# Mutating a nanobody against HypA

The target was the hydrogenase maturation factor HypA: MHEYSIVASLIDLCEKEAKKHDAKAIKRLEIRVGRLSGIEIHFLEQCFDTFKEETICHDATLVVELCEVVLLCTSCHEQSVVSENHFICPKCHSEDVSMIGGQELHVKSIEIIEDVR

The starting nanobody, numbered sequentially along its chain, was: QLQLVESGGGLVQPGGSLRLSCEASGSTSSILLSAWYRQAPGKQRELVAWITSTGRTYYADSVKGRFTISRDNAKNTVYLQMNSLRPEDTAIYYCAADTIRNYLFVTHWGKGTPVTVSS

Predicted structure:
């Protein structure tokens, strides 16, 4: 399951960031996931809840921002959000389009709980 | 670029052992997790084991107690020690590495090494 390794990698990144900042725990992890990334978001969230136990992410919330498919038409230069996997410009009907959004897998933010001294 | 090369596959009798190696070259410092996957004919690719850059490990239930994943950082190599092999372990084994660089998550794959367990 690819989602298992994604979650483990995210937790590994959080552990490195916590060490870098002397953080006590991770509060929140926000990621951006494209609609066409091939990632099953509900399964990803379940994997995170399973694997975060006994890690610095034990009390963390995973927040997933779903990114829509965005086409750039190279004929009319318009950008369009499309809800279907149909790669035609909805404004001028050109097939000369590039997908510029919808395949994201990005870490947007990591919120830490600092060590209280 | 990151490149992964598997080795160590082959033919072995049931109950035997093999050790797979995955040597990484290129941007190896960006690796957060290294994994072994396998794909038997007619089946979907499945996770076997992973090891994170901080040393956490995971094993699929079907291989727990028989397989061990380990890492040699000096050689940029990840190993899968496979003991007590069974015919159902027959598959192509793929090395994978997860990276995050400039906030972008990317998984890199090797070409695979075949393992056949048969009498």
């Amino acid at each position: 399951m690819h989602e298992y390794s994604i979650v483990a990698s995210l937790i590994d990144l959080c552990e490195k960031e916590a060490k870098k900042h002397d953080a006590k725990a991770i509060k929140r992890l926000e990621i951006r996931v494209g609609r066409l990334s091939g990632i099953e978001i509900h399964f990803l969230e379940q994997c995170f809840d399973t694997f975060k136990e006994e890690t610095i992410c034990h009390d963390a919330t995973l927040v997933v921002e779903l990114c829509e498919v965005v086409l750039l038409c190279t004929s009319c230069h318009e950008q369009s959000v499309v809800s279907e996997n149909h790669f035609i410009c909805p404004k001028c009907h050109s097939e000369d389009v590039s997908m510029i959004g919808g395949q994201e897998l990005h870490v947007k933010s990591i919120e830490i709980i600092e060590d209280v001294r | 670029q990151l490149q992964l090369v598997e080795s160590g596959g082959g033919l072995v009798q049931p109950g035997g052992s093999l050790r797979l190696s995955c040597e990484a070259s290129g941007s190896t410092s960006s690796i957060l997790l290294s994994a072994w996957y396998r794909q038997a004919p007619g089946k979907q690719r499945e996770l076997v084991a992973w090891i994170t850059s901080t040393g956490r490990t995971y094993y699929a239930d079907s291989v727990k107690g028989r397989f061990t994943i380990s890492r040699d950082n000096a050689k940029n190599t990840v190993y899968l020690q496979m003991n007590s092999l069974r015919p159902e372990d027959t598959a192509i084994y793929y090395c994978a590495a997860d990276t995050i660089r400039n906030y972008l998550f990317v998984t890199h794959w090797g070409k695979g090494t075949p393992v056949t367990v048969s009498s």

All structures and outcomes here were predicted, and none came from measurement.

## Tyrosine in place of Ser53

The first mutant put tyrosine in place of Ser53, in the binder's CDR2 loop. The serine hydrogen-bonded to target Asp12, through both backbone and side chain, and to target Lys16.

For binding the target, the mutation was predicted to be strongly detrimental. No reliable binding pose emerged. The ring probably could not fit where the small hydroxyl had met Asp12. The starting design remained the incumbent, the best design so far.

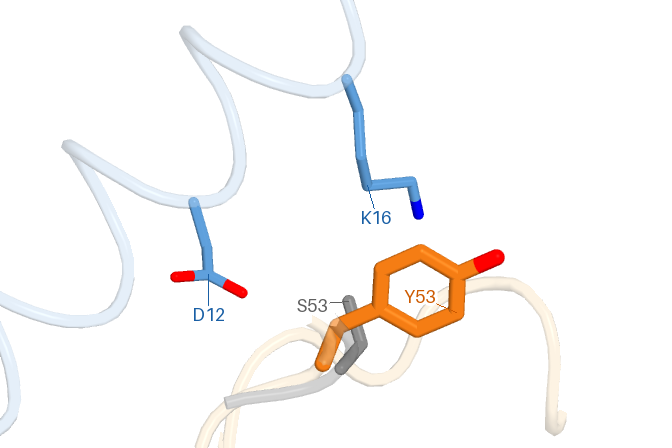
Tyrosine (orange) in place of binder Ser53 (gray), with target Asp12 and Lys16 (blue). Dashes in these pictures mark polar contacts in a single prediction; the text follows the consensus of the predictions, so the two can differ.

## Tryptophan in place of Tyr103, asparagine in place of Thr107

Both mutations lay in the binder's CDR3. Tyr103 rested against target Val107 and shared a backbone hydrogen bond with it, while Thr107 touched target His2.

This mutant was expected to keep roughly the incumbent's affinity, and it was not adopted. Tryptophan preserved the backbone bond and also reached target Leu13, Glu17 and Ile110, but asparagine only grazed His2, and some contacts elsewhere disappeared. Gains and losses may have cancelled.

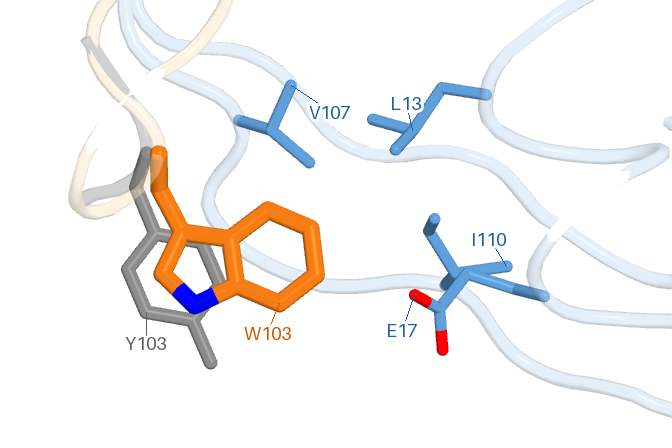
Tryptophan in place of binder Tyr103, with target Leu13, Glu17, Val107 and Ile110.

## Arginine in place of Thr54

Binder Thr54, in CDR2, hydrogen-bonded to target Asp12 and Glu15, with its backbone also engaging Asp12.

Compared with the incumbent, the binder carrying arginine showed a large loss of predicted affinity and could not be placed with confidence. Although arginine complements acidic residues in charge, it probably could not reproduce threonine's short-range hydrogen bonds.

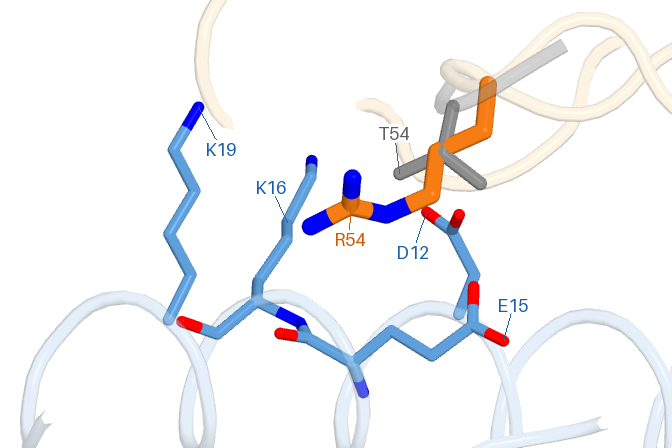
Arginine in place of binder Thr54, with target Asp12, Glu15, Lys16 and Lys19.

## Valine in place of Trp50, asparagine in place of Arg56

In the binder's CDR2, Trp50 lay against target Ser5 and Ala8. Arg56 formed a salt bridge with target Glu15 and touched target Thr55.

With both mutations, the modelled complex appeared far less stable than the incumbent's, and its geometry was uncertain. Losing the broad ring, the salt bridge or both could have been responsible.

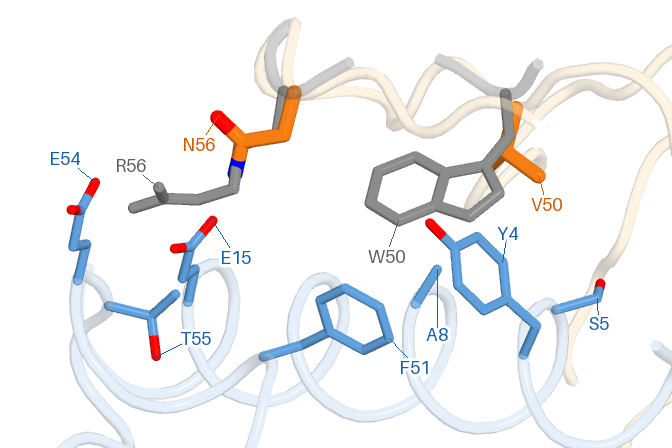
Valine and asparagine in place of binder Trp50 and Arg56, with target residues including Ser5, Ala8, Glu15 and Thr55.

## Glycine in place of Leu33

Leu33, in the binder's CDR1, covered Ser5, Ala8 and Ser9 on a target helix.

As far as predicted binding went, glycine was very harmful. No dependable pose was found. Small target residues leave a shallow surface for a binder side chain to fill, so removing the leucine probably opened a gap and may also have loosened the loop.

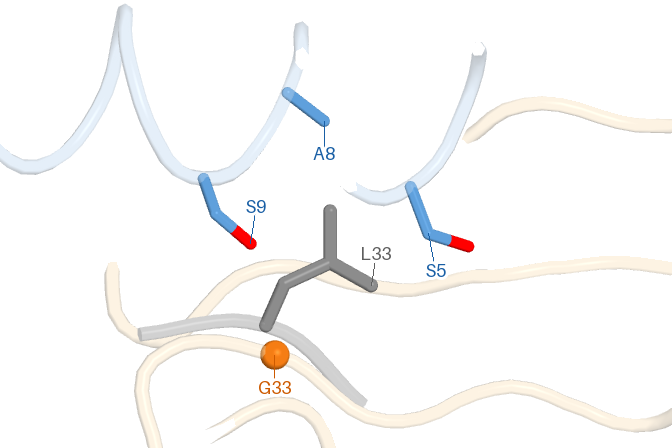
Glycine in place of binder Leu33, with target Ser5, Ala8 and Ser9.

## Asparagine in place of Ser53

This mutation placed an amide at binder position 53, where serine hydrogen-bonded to target Asp12 and Lys16.

The asparagine mutant was predicted to lose much of its affinity, and its placement on the target was unresolved. Asparagine can form hydrogen bonds too, which suggested that serine's size and geometry mattered beyond its polarity.

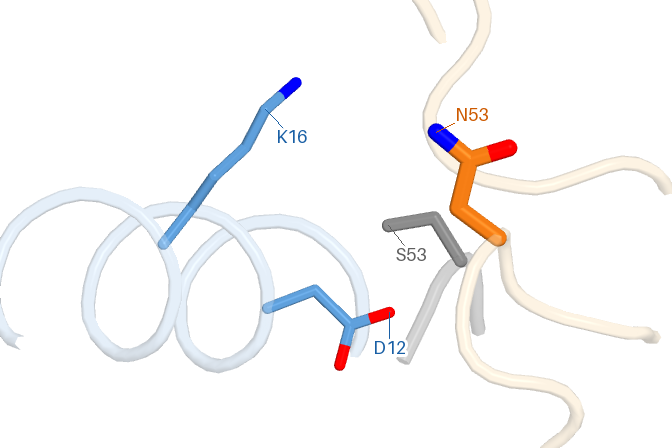
Asparagine in place of binder Ser53, with target Asp12 and Lys16.

## Serine in place of Thr52, histidine in place of Phe105

Binder Thr52, in CDR2, touched target Asp12. Binder Phe105, in CDR3, contacted target Ile6, Ser9 and Leu105 and paired with that leucine's backbone.

Relative to the incumbent, this binder showed a steep fall in computed affinity, with no trustworthy pose. Polar histidine may have suited the largely hydrophobic patch poorly, although the loss of threonine's methyl group could also have contributed.

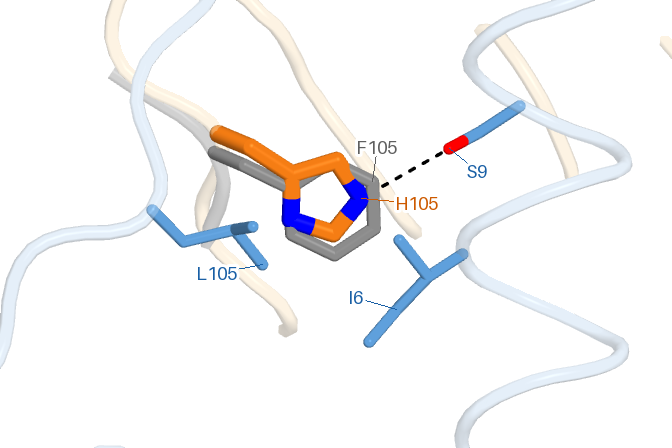
Histidine in place of binder Phe105, with target Ile6, Ser9 and Leu105.

## Aspartate in place of Tyr58

Tyr58, in the binder's CDR2, sat against the aromatic target residues Tyr4 and Phe51.

Carrying aspartate, the predicted complex looked much less stable than the incumbent's. Its contacts could not be assigned reliably, but a short, charged side chain was probably a poor partner for those rings, since burying a carboxylate strips away its water.

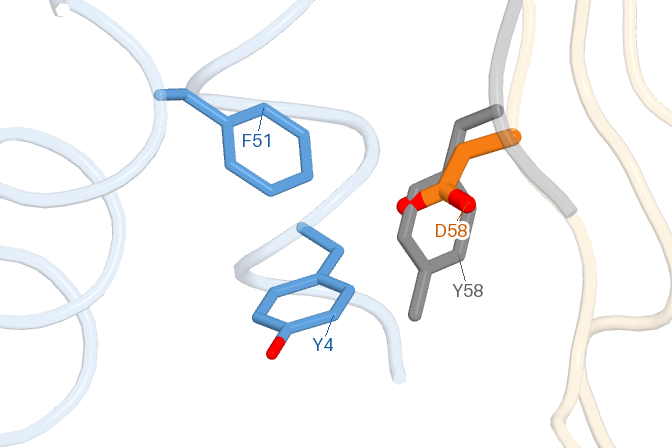
Aspartate in place of binder Tyr58, with target Tyr4 and Phe51.

## Lysine in place of Leu33

Here lysine replaced the binder's CDR1 leucine that lay over target Ser5, Ala8 and Ser9.

For target binding, the mutation was computed to be severely detrimental, and it yielded no well-defined complex. Lysine offered length but brought a charge that those residues could not balance. Together with glycine, it suggested a need for nonpolar bulk here.

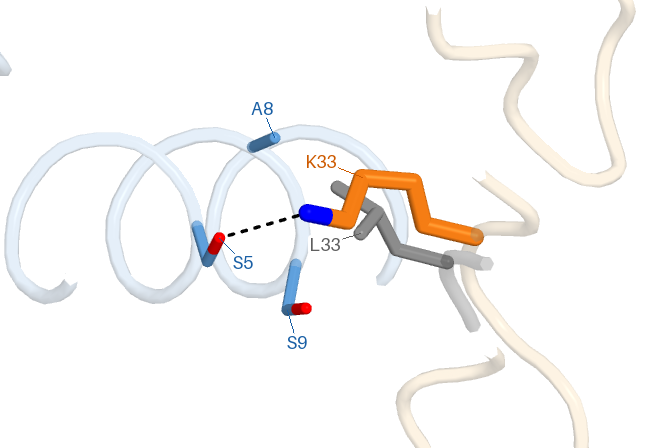
Lysine in place of binder Leu33, with target Ser5, Ala8 and Ser9.

## Histidine in place of Ser53

An imidazole ring replaced the hydroxyl of binder Ser53, the hydrogen-bond partner of target Asp12 and Lys16.

The histidine mutant was expected to bind far more weakly than the incumbent. It gave no credible pose. Tyrosine, asparagine and histidine are all larger than serine, so crowding beside Asp12 was the simplest shared explanation.

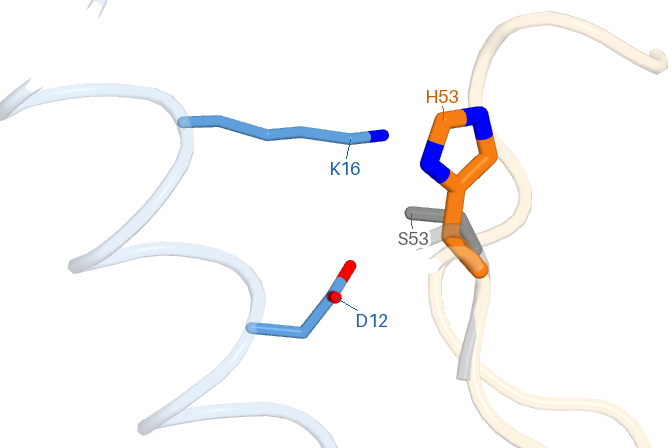
Histidine in place of binder Ser53, with target Asp12 and Lys16.

## Leucine in place of Trp50, tyrosine in place of Thr54

Within CDR2, binder Trp50 covered target Ser5 and Ala8, and binder Thr54 hydrogen-bonded to target Asp12 and Glu15.

Against the incumbent, the double mutant showed a loss of predicted affinity. Leucine still touched Ser5 and Ala8, while tyrosine lay along target Asp12, Glu15 and Lys16 without threonine's hydrogen bonds. Their loss was a plausible cause, though the smaller side chain at position 50 may have shared the blame.

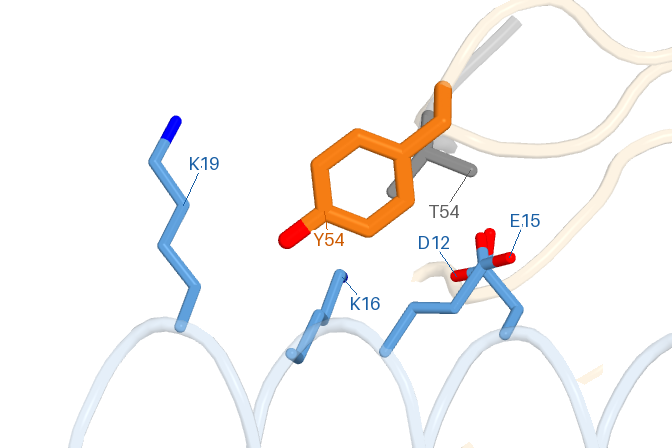
Tyrosine in place of binder Thr54, with target Asp12, Glu15, Lys16 and Lys19.

## Tryptophan in place of Tyr58

This mutation changed the ring at binder position 58, where tyrosine met target Tyr4 and Phe51.

With tryptophan, the modelled complex appeared more stable, and the mutant became the incumbent. The new residue touched the same partners. Its broader ring probably covered them more fully, consistent with aspartate's poor showing here.

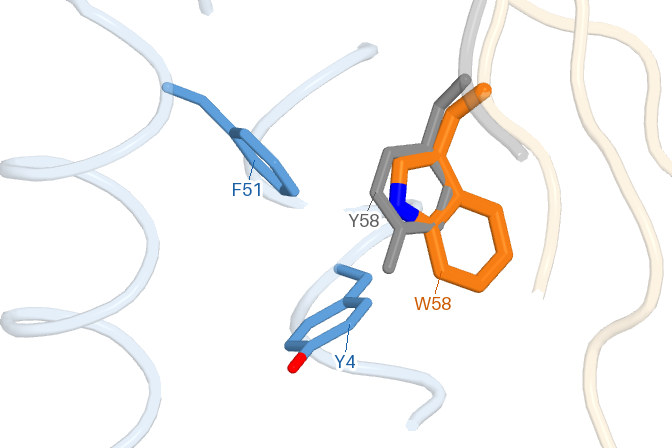
Tryptophan in place of binder Tyr58, with target Tyr4 and Phe51.

## Alanine in place of Thr107

In the binder now carrying Trp58, alanine replaced Thr107, the CDR3 residue resting against target His2.

In terms of predicted binding, the mutation was detrimental. Alanine made no lasting target contact. Elsewhere, binder Tyr37 lost its hydrogen bond to target Ser5, and binder Leu32 and Trp50 lost contact with target Asp12 and Ser5, respectively. Asparagine had been tolerated in a double mutant, so alanine may have been too small or too nonpolar.

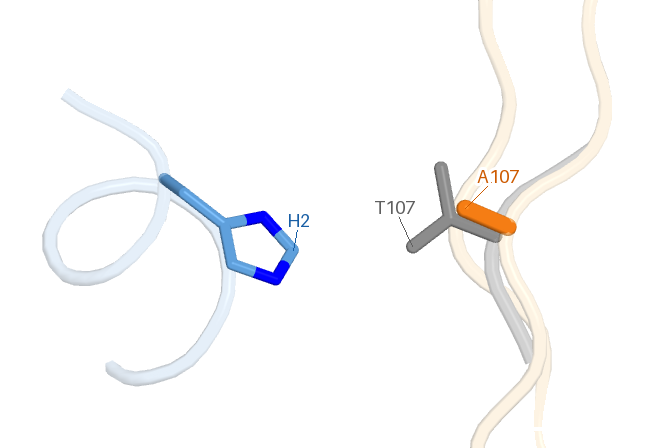
Alanine in place of binder Thr107, with target His2.

## Leucine in place of Ile31, glutamine in place of Ile100

Binder Ile31, in CDR1, only brushed target Lys16. Binder Ile100, in CDR3, contacted target Leu13 and Val107.

This mutant was predicted to lose a great deal of affinity. The backbone of Leu31 gained a hydrogen bond to Lys16, and glutamine kept only the Leu13 contact. Binder Phe105 gained contacts, but binder Ser53 and Thr54 lost hydrogen bonds to target Lys16 and Asp12, respectively. Either mutation might have shifted the binder enough to disturb CDR2.

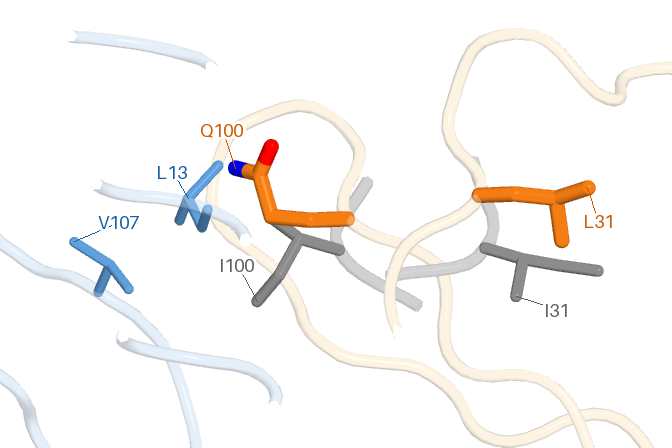
Leucine and glutamine in place of binder Ile31 and Ile100, with target Leu13 and Val107.

## Tyrosine in place of Ile31, serine in place of Leu32

Of these neighbours in the binder's CDR1, Ile31 scarcely reached target Lys16, whereas Leu32 lay against target Ser9, Asp12 and Leu13.

Compared with the incumbent, the binder carrying both mutations showed a large drop in computed affinity and had no convincing pose. Serine probably removed useful nonpolar contact with the helix, but the bulky tyrosine could also have interfered.

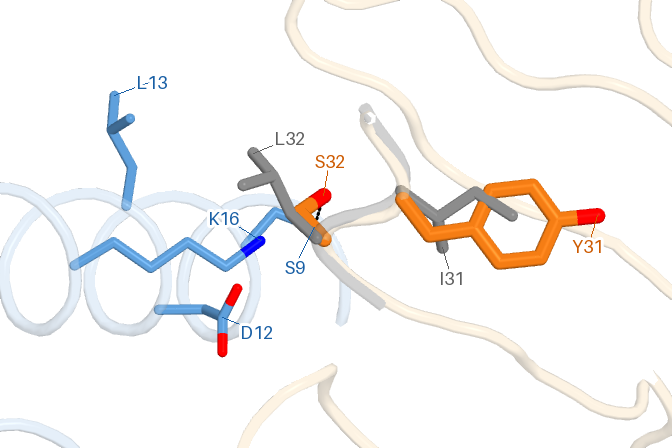
Tyrosine and serine in place of binder Ile31 and Leu32, with target Ser9, Asp12, Leu13 and Lys16.

## Leucine in place of Tyr103, glutamate in place of Leu104

These binder CDR3 residues ran beside a target strand. Tyr103 touched target Val107 and bonded to its backbone, and Leu104 touched target His106.

Carrying the pair, the predicted complex appeared more stable than the incumbent's, and both mutations were kept. Leu103 retained only the backbone bond, and Glu104 still touched His106. Glutamate may have suited the polar histidine better, but no new contact explained the gain, and neither mutation was tried alone.

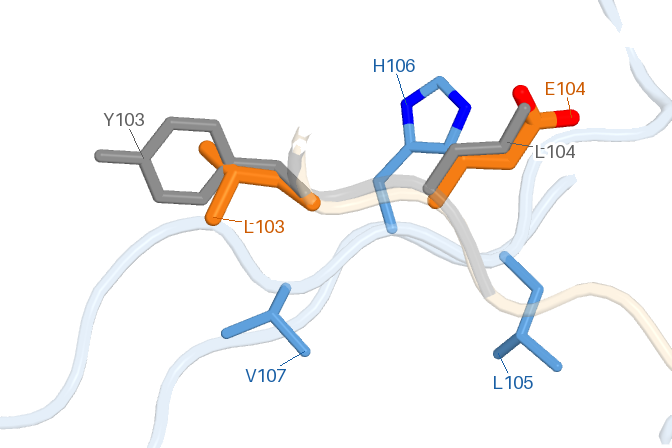
Leucine and glutamate in place of binder Tyr103 and Leu104, with target Leu105, His106 and Val107.

## Leucine in place of Phe105

In the new incumbent, binder Phe105 contacted target Ser9 and Leu105 and shared a backbone hydrogen bond with the latter.

For binding the target, leucine was predicted to be beneficial, and it was carried forward. It preserved both interactions with target Leu105 and traded Ser9 for target Leu10. Nearby, binder Asp98 lost its hydrogen bond to target Ser5 and settled against Ser9. The branched side chain probably fitted better among the target's leucines than a flat ring.

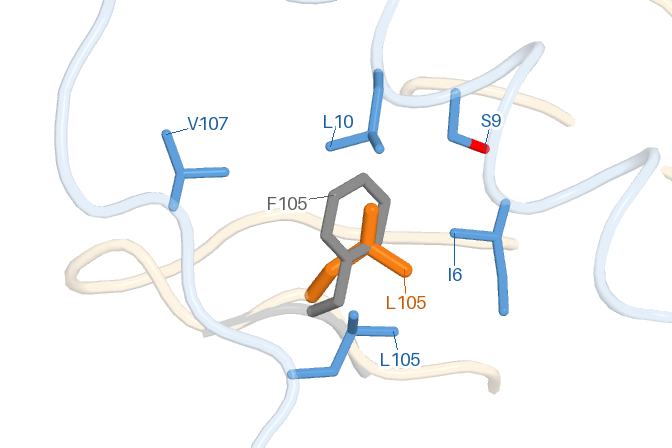
Leucine in place of binder Phe105, with target Ile6, Ser9, Leu10, Leu105 and Val107.

## Tyrosine in place of Ser53, methionine in place of Leu105

At this stage binder Ser53 hydrogen-bonded to target Asp12, and binder Leu105 met target Leu10 and Leu105.

The double mutant was expected to lose much of the incumbent's affinity. Methionine kept leucine's contacts and added target Val107, while tyrosine leaned on target Lys16 and gave up the bonds to Asp12. Tyrosine was the likelier cause, having been very harmful alone, and methionine's own effect remained unknown.

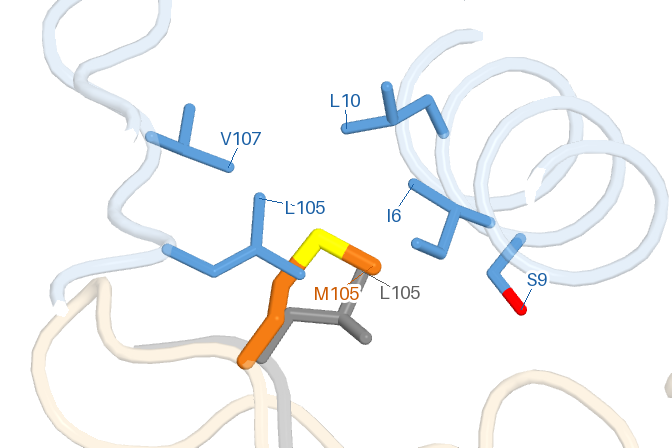
Methionine in place of binder Leu105, with target Ile6, Ser9, Leu10, Leu105 and Val107.

## Isoleucine in place of Asp98

Asp98, in the binder's CDR3, touched target Ser9 and hydrogen-bonded to it.

With isoleucine, the modelled complex appeared more stable than the incumbent's, and the mutation was kept. Isoleucine spread across target Ser5, Ile6 and Ser9, and binder Thr107 gained a hydrogen bond to target His2, although binder Leu33 and Arg56 each lost an interaction. Wider nonpolar contact, without a partly buried charge, probably outweighed the lost bond to Ser9.

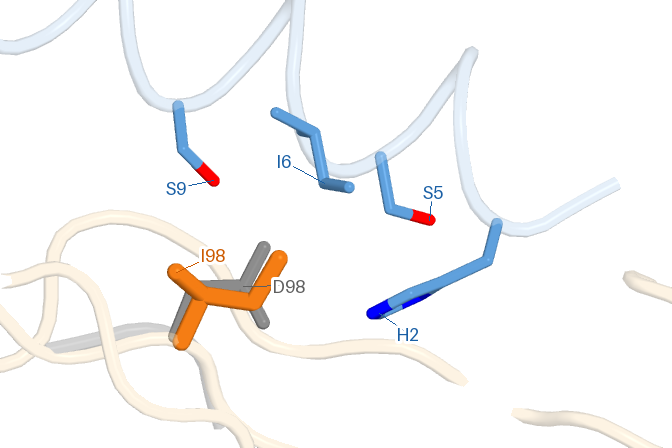
Isoleucine in place of binder Asp98, with target His2, Ser5, Ile6 and Ser9.

## The final design and what the predictions favored

The best design carried Trp58, Ile98, Leu103, Glu104 and Leu105. It was predicted to bind far better than the starting nanobody, and its interface was modelled with confidence.

Its sequence was: QLQLVESGGGLVQPGGSLRLSCEASGSTSSILLSAWYRQAPGKQRELVAWITSTGRTWYADSVKGRFTISRDNAKNTVYLQMNSLRPEDTAIYYCAAITIRNLELVTHWGKGTPVTVSS

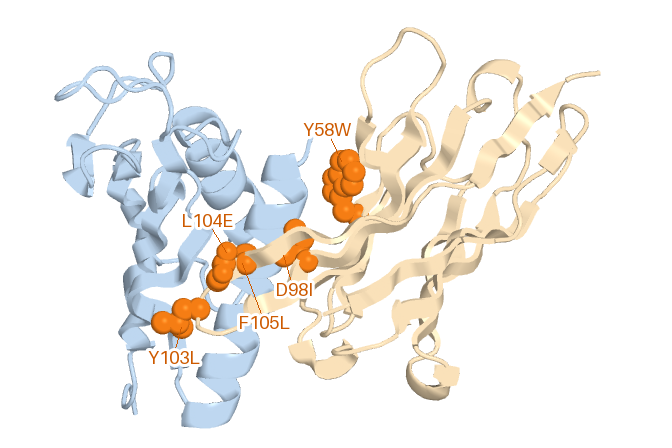
The final complex, with the target pale blue, the binder pale orange and the mutated side chains as orange spheres.

Opposite target Asp12 and Glu15, the predictions favored small hydroxyl residues in CDR2, particularly Ser53 and Thr54, flanked by Thr52 and the salt-bridging Arg56. Every mutant with a larger side chain at binder position 53 or 54 fared worse.

Along the target helix from Ser5 to Leu13, they favored nonpolar bulk, supplied by binder Leu32, Leu33, Trp50, Ile98 and Ile100. The evidence was clearest at positions 33 and 98, which were mutated alone. Target Tyr4 and Phe51 were best matched by a large aromatic residue at binder position 58.

Beside the target strand, the favored designs kept the backbone pairing of binder positions 103 and 105, with leucine preferred over phenylalanine at 105 and with Leu103 and Glu104 supported only as a pair. Binder Thr107 suited target His2 better than alanine did. Overall, the predictions argued against crowding the hydrogen bonds to target Asp12, stripping away the side chains that covered the helix, or placing charges at binder positions 33, 58 and 98.